# Antibody variants against Ribonuclease H

Target, Ribonuclease H: MNDSPKKVLIYTDGACSGNPGSGGYGTVLIYNNHRKELSGGFRLTTNNRMEMMAAIVGLETLTIKCAVTLYTDSRYLVDAITKGWAKKWKANGWKRNAKENAKNPDLWEKLLDLCSQHEVDFVWVKGHAGHQENEYCDRLAVRASQQTNLPSDEVYENKGIET

Starting antibody Fv, numbered sequentially along each chain: VH: QVQLVQSGAEVKKPGASVKVSCKASGYTFTKHYMHWVRQAPGQGLEWMGYINIKLSETNYHQNFKDRVTMTRDTSISTAYMELSRLRSDDTAVYYCARAMFPNSDRDPLDPWGQGTTVTVSS VL: DIVMSQSPSSLSASVGDRVTITCKSSQSVLYDDDGENLLAWYQQKPGKSPKLLIYWADELNSGVPDRFSGSGSGTDFTLTISSLQPEDFATYYCQQDLDGVTFGQGTKLEIK

The predicted pose of the binder on its target:
């Protein structure tokens, strides 16, 4: 009986002109020799938010439980997941310590939920050199960030209002 | 029970090379980085570098980059560190040490191998 | 390299004493504002490999007695042994892993 999850490779990259600034994400999924490319941009966002979005949009395309290997050059993403920091922040009401809130709780909630639906192995890659699909994701991300009339990263833009 | 078992002591002459092995057991070998650290007699701990076992990518400390090569054989769960052009001040105990968390180079080190004594003397 | 400086280099103490060892880094070892202080403490006895005691500045490793504790943030860190036991006489090292790995020079704790 073949009831193992389907194996998917996901390659990701985020780009941001400034930090904060206009940004984009690029994502490539590979499954059974099928290839899917995803990208999008935002007029005002951060590097870390685009790295997280690249992973989120890739995982969101999966309609059944999958065994995913996800390649990223984002240490922020890999470390927070694999060292249990994101789960700890969530358990503590999105506090990173007694004085400070964790950043990006909206995206972490989405990502942790997607990681509960699949078997996701996050693999950190050092830079893009020699990682052909991550280099391609970088180009997708940069191109997306350079489009006109980019949508708002609404949660990020609203966090600066202290009313 | 996670274990790292290293090869035995070596005595070398200046100018030679040494290759130390580190056999891992009790965990998924390809999911954790492997670090190499040495300790000269009566001295502290000196980090030499790491290897990403899954991708076979390395990061060497600048003091060793011209002389060290870190490799692995995933079929036998074994990491290797080779140091060439040995000199007397390379006399030390050489340790392999596993990155504690999977898929990360920024880790505490747990566990450590038992150490391999390399003596370089004319 | 991030330089790790331990103080003192050695100390003598008696069983039952409270002991503190400090570690100062040349720059902050706090990971990316959202993470932990990437600071660990190791114990090494003569002829043995190092043993991880504390990681992320204040997390006690599994199997380590609770008389060991770590504190500090950014650049200044402390290892405390609340009531020294005979088996605690060893050399202690701090370590950062934010940018490569560097160790403090060690603190030798001896019986008085």
């Amino acid at each position: 009986m073949n009831d193992s999850p389907k194996k998917v490779l996901i390659y990701t990259d985020g780009a941001c002109s400034g930090n904060p600034g206009s940004g984009g994400y690029g994502t490539v999924l590979i499954y059974n020799n099928h290839r899917k490319e995803l990208s999008g941009g935002f007029r005002l966002t951060t590097n870390n938010r685009m790295e997280m979005m690249a992973a989120i949009v890739g995982l969101e395309t999966l309609t059944i439980k999958c065994a995913v290997t996800l390649y990223t050059d984002s240490r922020y993403l890999v470390d927070a997941i694999t060292k249990g920091w994101a789960k700890k922040w969530k358990a503590n009401g999105w506090k990173r310590n007694a004085k400070e809130n964790a950043k990006n709780p909206d995206l972490w909630e989405k990502l942790l939920d997607l990681c509960s639906q699949h078997e996701v192995d996050f693999v950190w890659v050092k830079g893009h050199a020699g990682h052909q699909e991550n280099e391609y994701c970088d180009r997708l991300a940069v191109r997306a960030s350079q489009q006109t009339n980019l949508p708002s990263d609404e949660v990020y833009e609203n966090k600066g209002i202290e009313t | 029970q996670v274990q790292l078992v290293q090869s035995g002591a070596e005595v070398k002459k200046p100018g030679a090379s040494v290759k130390v092995s580190c056999k891992a057991s009790g965990y998924t070998f390809t999911k954790h980085y492997m670090h190499w650290v040495r300790q000269a007699p009566g001295q502290g701990l000196e980090w030499m570098g790491y290897i990403n076992i899954k991708l076979s990518e390395t990061n060497y400390h600048q003091n060793f980059k011209d002389r060290v090569t870190m490799t692995r054989d995933t079929s036998i769960s074994t990491a290797y560190m080779e140091l060439s052009r040995l000199r007397s001040d390379d006399t030390a105990v050489y340790y392999c040490a596993r990155a504690m968390f999977p898929n990360s180079d920024r880790d505490p080190l747990d566990p450590w191998g038992q150490g391999t004594t390399v003596t370089v003397s004319s | 390299d991030i330089v790790m400086s331990q103080s003192p280099s050695s100390l003598s103490a008696s069983v039952g004493d409270r002991v503190t060892i400090t570690c100062k880094s040349s720059q902050s070892v706090l990971y990316d504002d959202d993470g932990e202080n990437l600071l660990a403490w190791y114990q090494q006895k003569p002829g043995k490999s190092p043993k991880l005691l504390i990681y992320w500045a204040d997390e006690l490793n599994s199997g380590v007695p609770d008389r060991f504790s770590g504190s500090g943030s950014g650049t200044d860190f402390t290892l405390t042994i609340s009531s020294l036991q005979p088996e605690d006489f060893a050399t202690y090292y701090c370590q950062q892993d934010l940018d490569g790995v560097t160790f403090g020079q060690g603190t030798k704790l001896e019986i008085k």

All structures and outcomes here come from computational prediction, and none from a laboratory measurement.

## The heavy-chain loops and light-chain CDR-L1

What does heavy-chain D105V do, given that this CDR-H3 aspartate forms a salt bridge with target R75?

Result: Predicted binding is weaker than for the starting design, which remains the reference, the best design so far. The variant cannot be placed reliably, but valine's inability to pair with arginine is a likely cause.

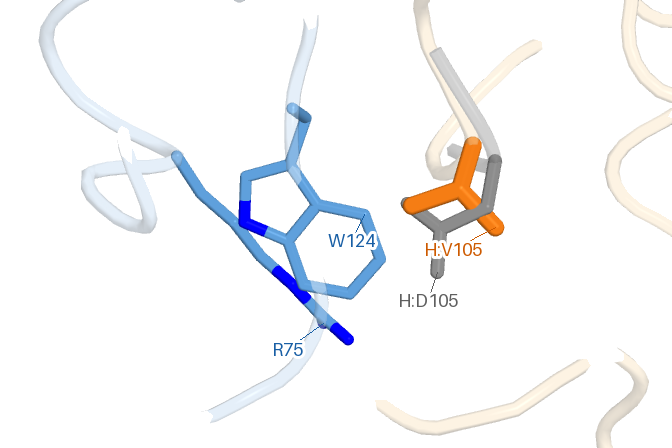
Heavy-chain D105V near target R75 and W124, with the old side chain gray, the new one orange and target residues blue. Only one of the repeated predictions is pictured each time, with dashes for its possible hydrogen bonds; the text goes by what most predictions agree on, which may be fewer bonds.

Heavy-chain E57 hydrogen-bonds to target H131, while light-chain D33 makes a salt bridge with target K103 and a backbone hydrogen bond to R96. How does heavy-chain E57S + light-chain D33Y fare?

Result: The variant is predicted to bind worse, and its contacts are uncertain. Losing acidic partners for the target may matter, though neither mutation can be blamed alone.

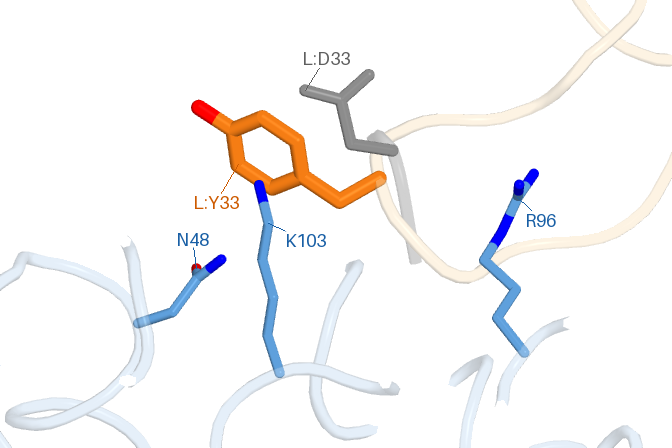
Light-chain D33Y beside target N48, R96 and K103.

Light-chain E36 rests against target W85 and pairs with K88. What follows from light-chain E36F?

Result: Predicted binding is about the same, and the reference stays. Phenylalanine keeps the W85 contact without the salt bridge, while light-chain L38 leaves W85. The charge pair appears dispensable.

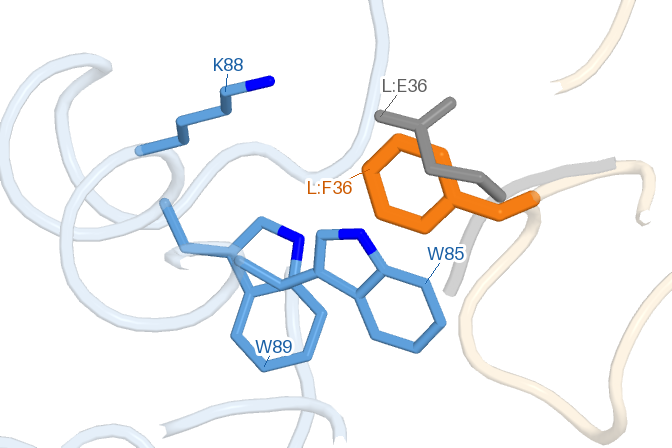
Light-chain E36F with target W85, K88 and W89.

What if heavy-chain D105R reverses the charge of the residue that pairs with target R75?

Result: Predicted binding is much weaker. No dependable structure emerges, but replacing an attraction with repulsion between two arginines is a plausible explanation.

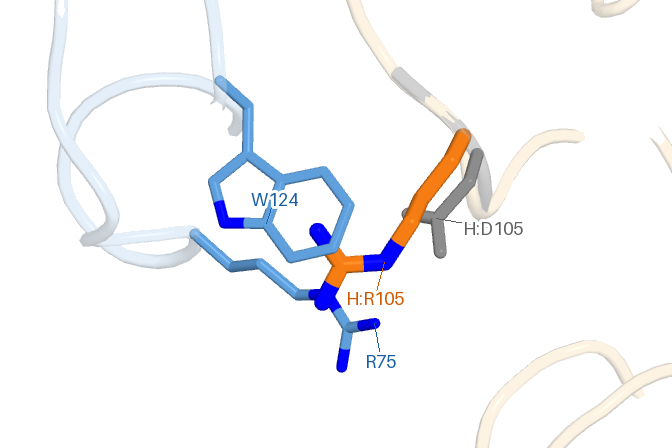
Heavy-chain D105R, overlaid on the reference pose, near target R75 and W124.

Light-chain D32 hydrogen-bonds to target N48. What is the effect of light-chain D32M?

Result: This variant is predicted to bind worse, with no clear docking arrangement. Methionine is longer and a poor hydrogen-bond partner, so it probably gives up a link that helps the starting loop.

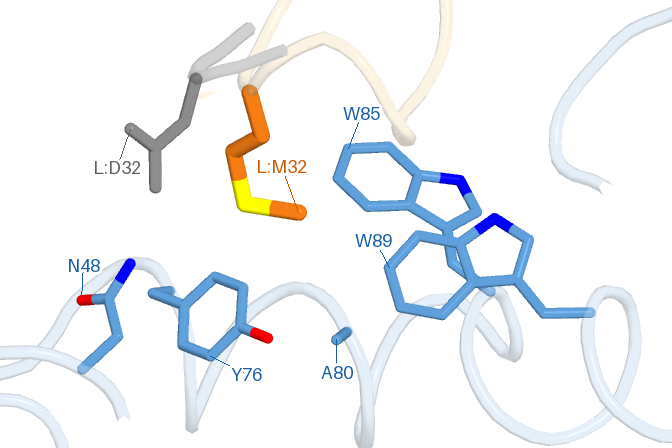
Light-chain D32M among target N48, Y76, W85 and W89.

Heavy-chain N103 hydrogen-bonds to target D121 and the F122 backbone, and lies against F122 and V123. What comes of heavy-chain N103R + light-chain D32A, which also replaces the partner of target N48?

Result: Predicted binding is far weaker, and the new contacts cannot be read reliably. Arginine may be too long to fit along the target strand, but its effect cannot be separated from the alanine's.

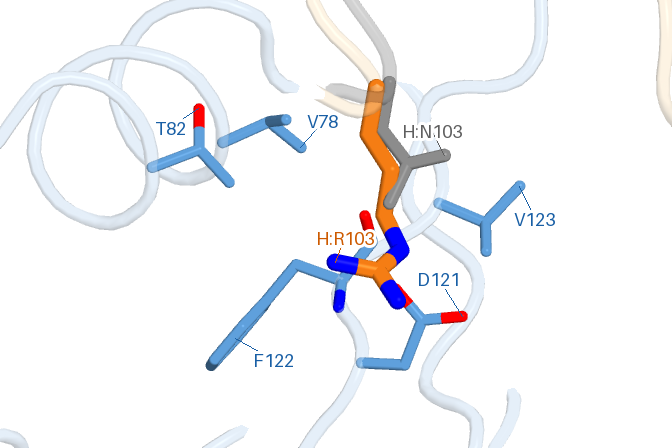
Heavy-chain N103R, overlaid on the reference pose, beside target D121, F122 and V123.

Heavy-chain N52 grazes target W124. Light-chain D34 sits against target Y76, W89 and K103 and forms a salt bridge with R96. How does heavy-chain N52M + light-chain D34G compare?

Result: It is predicted to bind much better and becomes the reference. Heavy-chain M52 only brushes target V123 and W124, as light-chain G34 does target W85, W89 and R96. Light-chain D32 gains a backbone hydrogen bond to target R96, light-chain D33 settles against target Y76, and light-chain L38 loses its W85 contact. Removing a charge from an aromatic patch may help, although the two mutations share the credit.

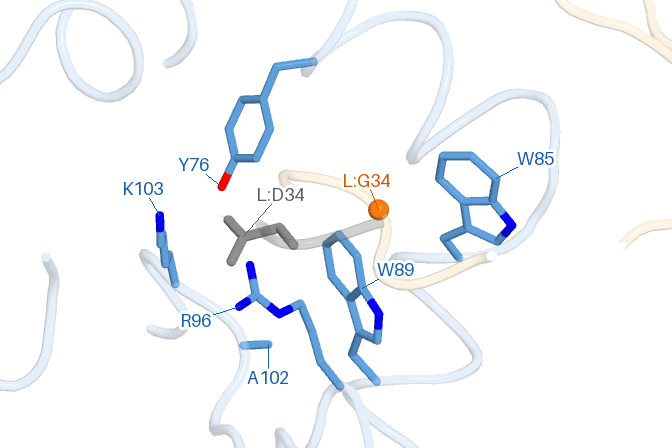
Light-chain D34G among target Y76, W85, W89, R96 and K103.

## Along the target's helix and strand

With both mutations carried forward, what does heavy-chain D105N do to the partner of target R75?

Result: Predicted binding is much weaker. Asparagine lies against target W124 but forms no salt bridge. Hydrogen bonds from heavy-chain S104 to target K83 and light-chain D32 to target R96 disappear, though light-chain Y31 and D33 gain links to the target's R75 backbone and K103, respectively. Since valine, arginine and even the similarly shaped asparagine all lose ground, the negative charge seems to be what counts.

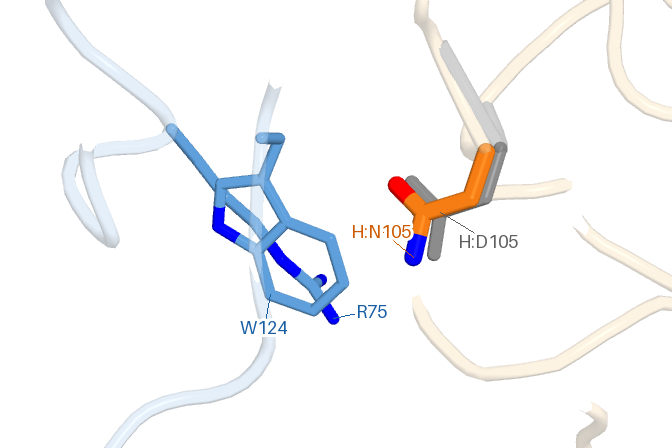
Heavy-chain D105N with target R75 and W124.

Heavy-chain E57 hydrogen-bonds to target H131, and light-chain Y31 hydrogen-bonds to target D79 while touching D79 and W85. What happens with heavy-chain E57L + light-chain Y31I?

Result: The pair is predicted to bind worse. Leucine meets target V125 and isoleucine keeps W85, but both hydrogen bonds go. Heavy-chain Y33 and L55 gain contacts with target W124 and Y71, respectively, while heavy-chain K54 leaves target V123. The new contacts apparently do not repay the losses.

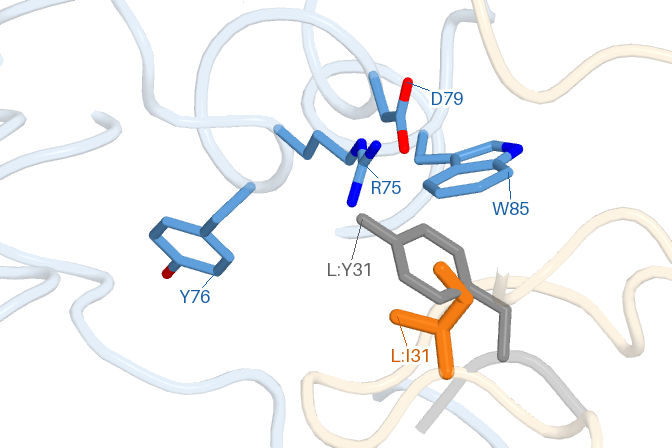
Light-chain Y31I beside target R75, Y76, D79 and W85.

Heavy-chain D107 forms a salt bridge with target K83. What does neutralizing it with D107N do?

Result: Predicted binding is much stronger, making this the reference. Asparagine has no lasting contact with the target, so the contacts do not explain the gain. An effect on the shape of CDR-H3 is one possibility.

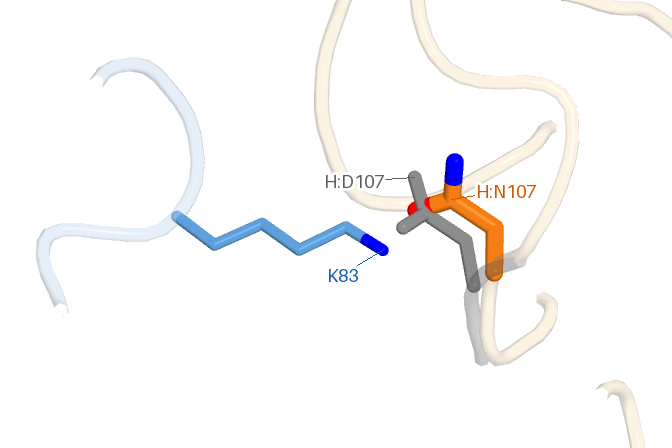
Heavy-chain D107N near target K83.

Heavy-chain R106 lies against target R75 despite their like charges, and its backbone hydrogen-bonds to target K83. Light-chain D33 touches target Y76. How does heavy-chain R106W + light-chain D33L fare?

Result: Predicted binding weakens. The backbone bond and Y76 contact survive, and heavy-chain P102 and light-chain L38 reach target T82 and W85, respectively. However, heavy-chain S104 loses its bond to target K83, heavy-chain D105 leaves target W124, and light-chain Y31 loses its bond to the target Y76 backbone. These disturbances may outweigh any relief of repulsion.

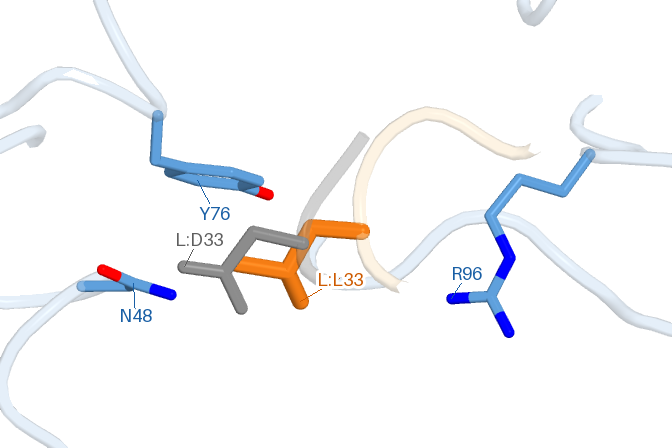
Light-chain D33L with target N48, Y76 and R96.

Heavy-chain L55, in CDR-H2, skims target V125 and H131. What does L55E bring?

Result: The variant is predicted to bind worse. Glutamate makes only a glancing contact with target Y71. Such sparse contacts explain little, though an unpaired charge near the interface could be costly.

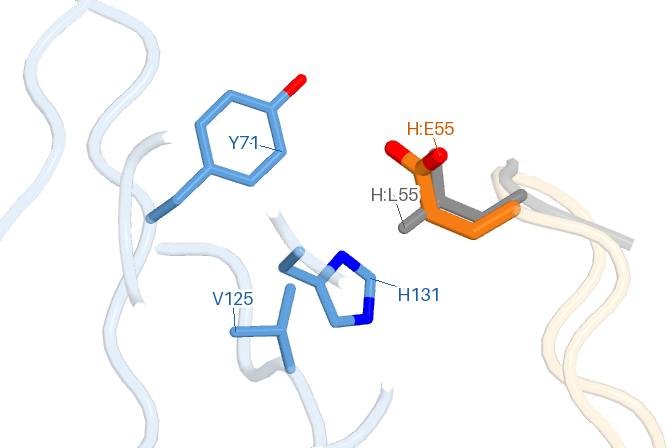
Heavy-chain L55E near target Y71, V125 and H131.

Heavy-chain I53 has no consistent target contact, whereas heavy-chain S104 hydrogen-bonds to target D79 and K83. What about heavy-chain I53P + S104T?

Result: Predicted binding is essentially unchanged, and neither mutation is kept. Proline also stays off the target, threonine bonds only to D79, and light-chain E36 loses its salt bridge with target K88. Threonine's hydroxyl probably preserves enough of serine's role.

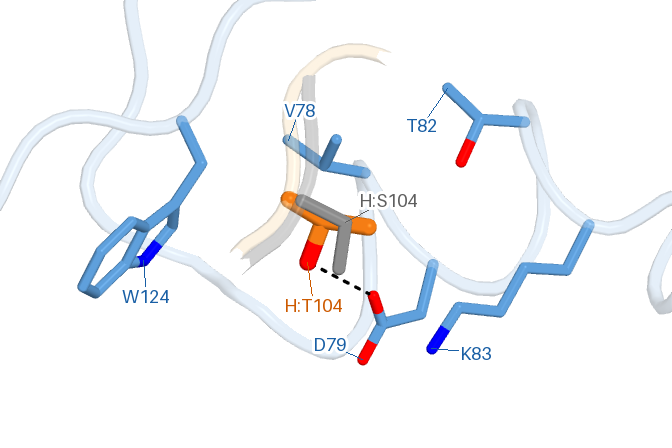
Heavy-chain S104T among target V78, D79, T82 and K83.

## The aromatic patch and its neighbors

Light-chain G34 lightly touches target W85, W89 and R96. What happens when G34V adds a side chain?

Result: The variant is predicted to bind better and takes over as the reference. Valine nestles against target Y76, W85 and W89. Light-chain D33 regains its backbone bond to target R96 and salt bridge with K103, while light-chain E36 loses its pairing with target K88. A nonpolar side chain likely suits these rings by filling space that glycine leaves empty.

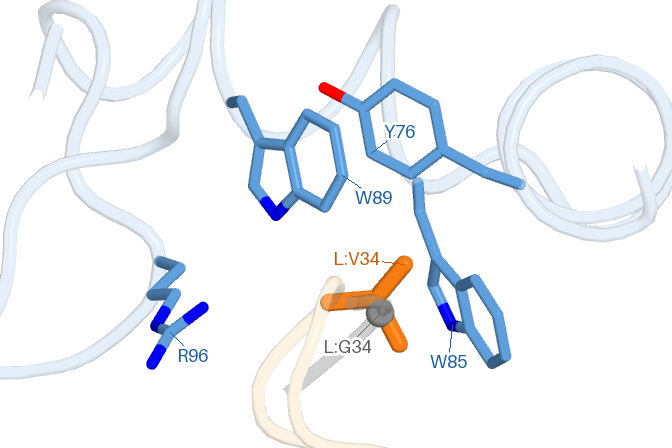
Light-chain G34V with target Y76, W85, W89 and R96.

Heavy-chain M52 brushes target V123 and W124, and heavy-chain S104 bonds to target D79 and K83. What is the effect of heavy-chain M52D + S104T?

Result: Predicted binding stays about level, so the reference holds. Aspartate grazes W124, while threonine keeps both bonds and presses against target V78 and D79. New salt bridges join heavy-chain K54 to target D121 and light-chain D32 to target K103. Heavy-chain P102 meets target T82, but heavy-chain N103 loses its packing against target F122. Extra contacts evidently need not add up to an advantage.

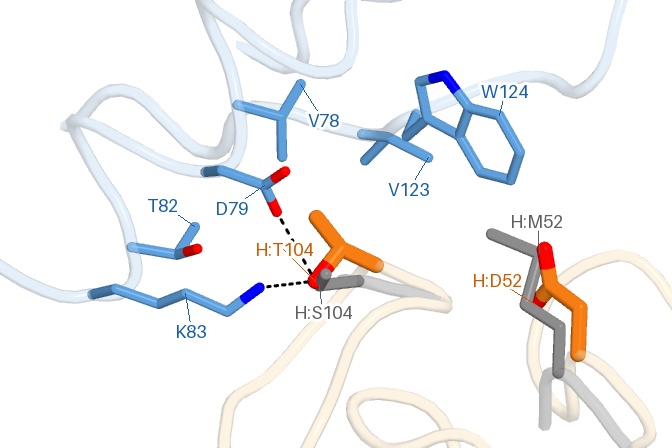
Heavy-chain M52D + S104T near target V78, D79, K83, V123 and W124.

Light-chain D32 now bonds through its backbone to target R96, and light-chain V34 touches target Y76, W85 and W89. How does light-chain D32V + V34F compare?

Result: It is predicted to bind about equally well and is not adopted. Valine keeps the backbone bond, which needs no particular side chain. Phenylalanine retains the aromatic contacts and adds target D79 and A80. Meanwhile, light-chain Y31 loses its bonds to the backbone of target R75 and Y76, and light-chain D33 its bond to target N48. Gains and losses may cancel.

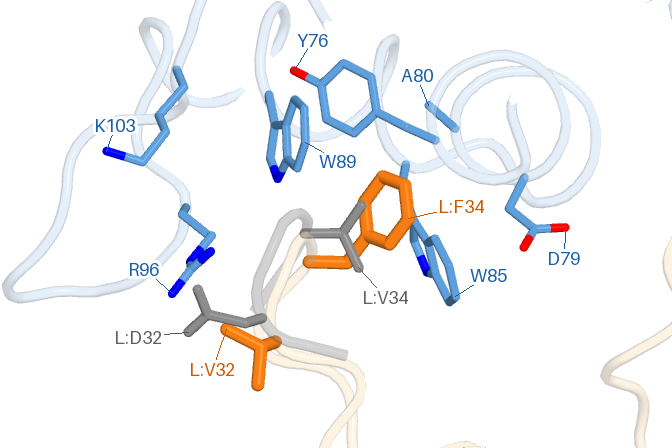
Light-chain D32V + V34F among target Y76, D79, A80, W85, W89 and R96.

## The whole interface

The best design carries heavy-chain N52M + D107N and light-chain D34V, and is predicted to bind much better than the start.

Its sequence: VH: QVQLVQSGAEVKKPGASVKVSCKASGYTFTKHYMHWVRQAPGQGLEWMGYIMIKLSETNYHQNFKDRVTMTRDTSISTAYMELSRLRSDDTAVYYCARAMFPNSDRNPLDPWGQGTTVTVSS VL: DIVMSQSPSSLSASVGDRVTITCKSSQSVLYDDVGENLLAWYQQKPGKSPKLLIYWADELNSGVPDRFSGSGSGTDFTLTISSLQPEDFATYYCQQDLDGVTFGQGTKLEIK

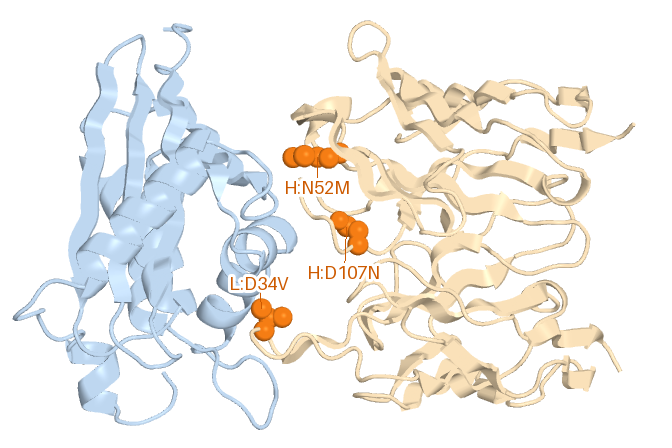
The final complex, with the target pale blue, the binder pale orange and side chains that differ from the start as orange spheres.

In CDR-H3, the predictions favor a negative charge at heavy-chain 105, facing target R75, and neutral asparagine over aspartate at 107. A small hydroxyl side chain at heavy-chain 104 suits target D79. In CDR-L1, they favor a nonpolar residue at light-chain 34 against target Y76, W85 and W89, where valine is enough.

Heavy-chain N103 and E57 and light-chain Y31 and D33 supply polar contacts that appear worth keeping, although the evidence comes only from paired mutations. Light-chain 36 seems not to need its charge.

The predictions argue against neutralizing or reversing heavy-chain D105, placing glutamate at heavy-chain 55, and probably returning an acid to light-chain 34 in the target's aromatic patch.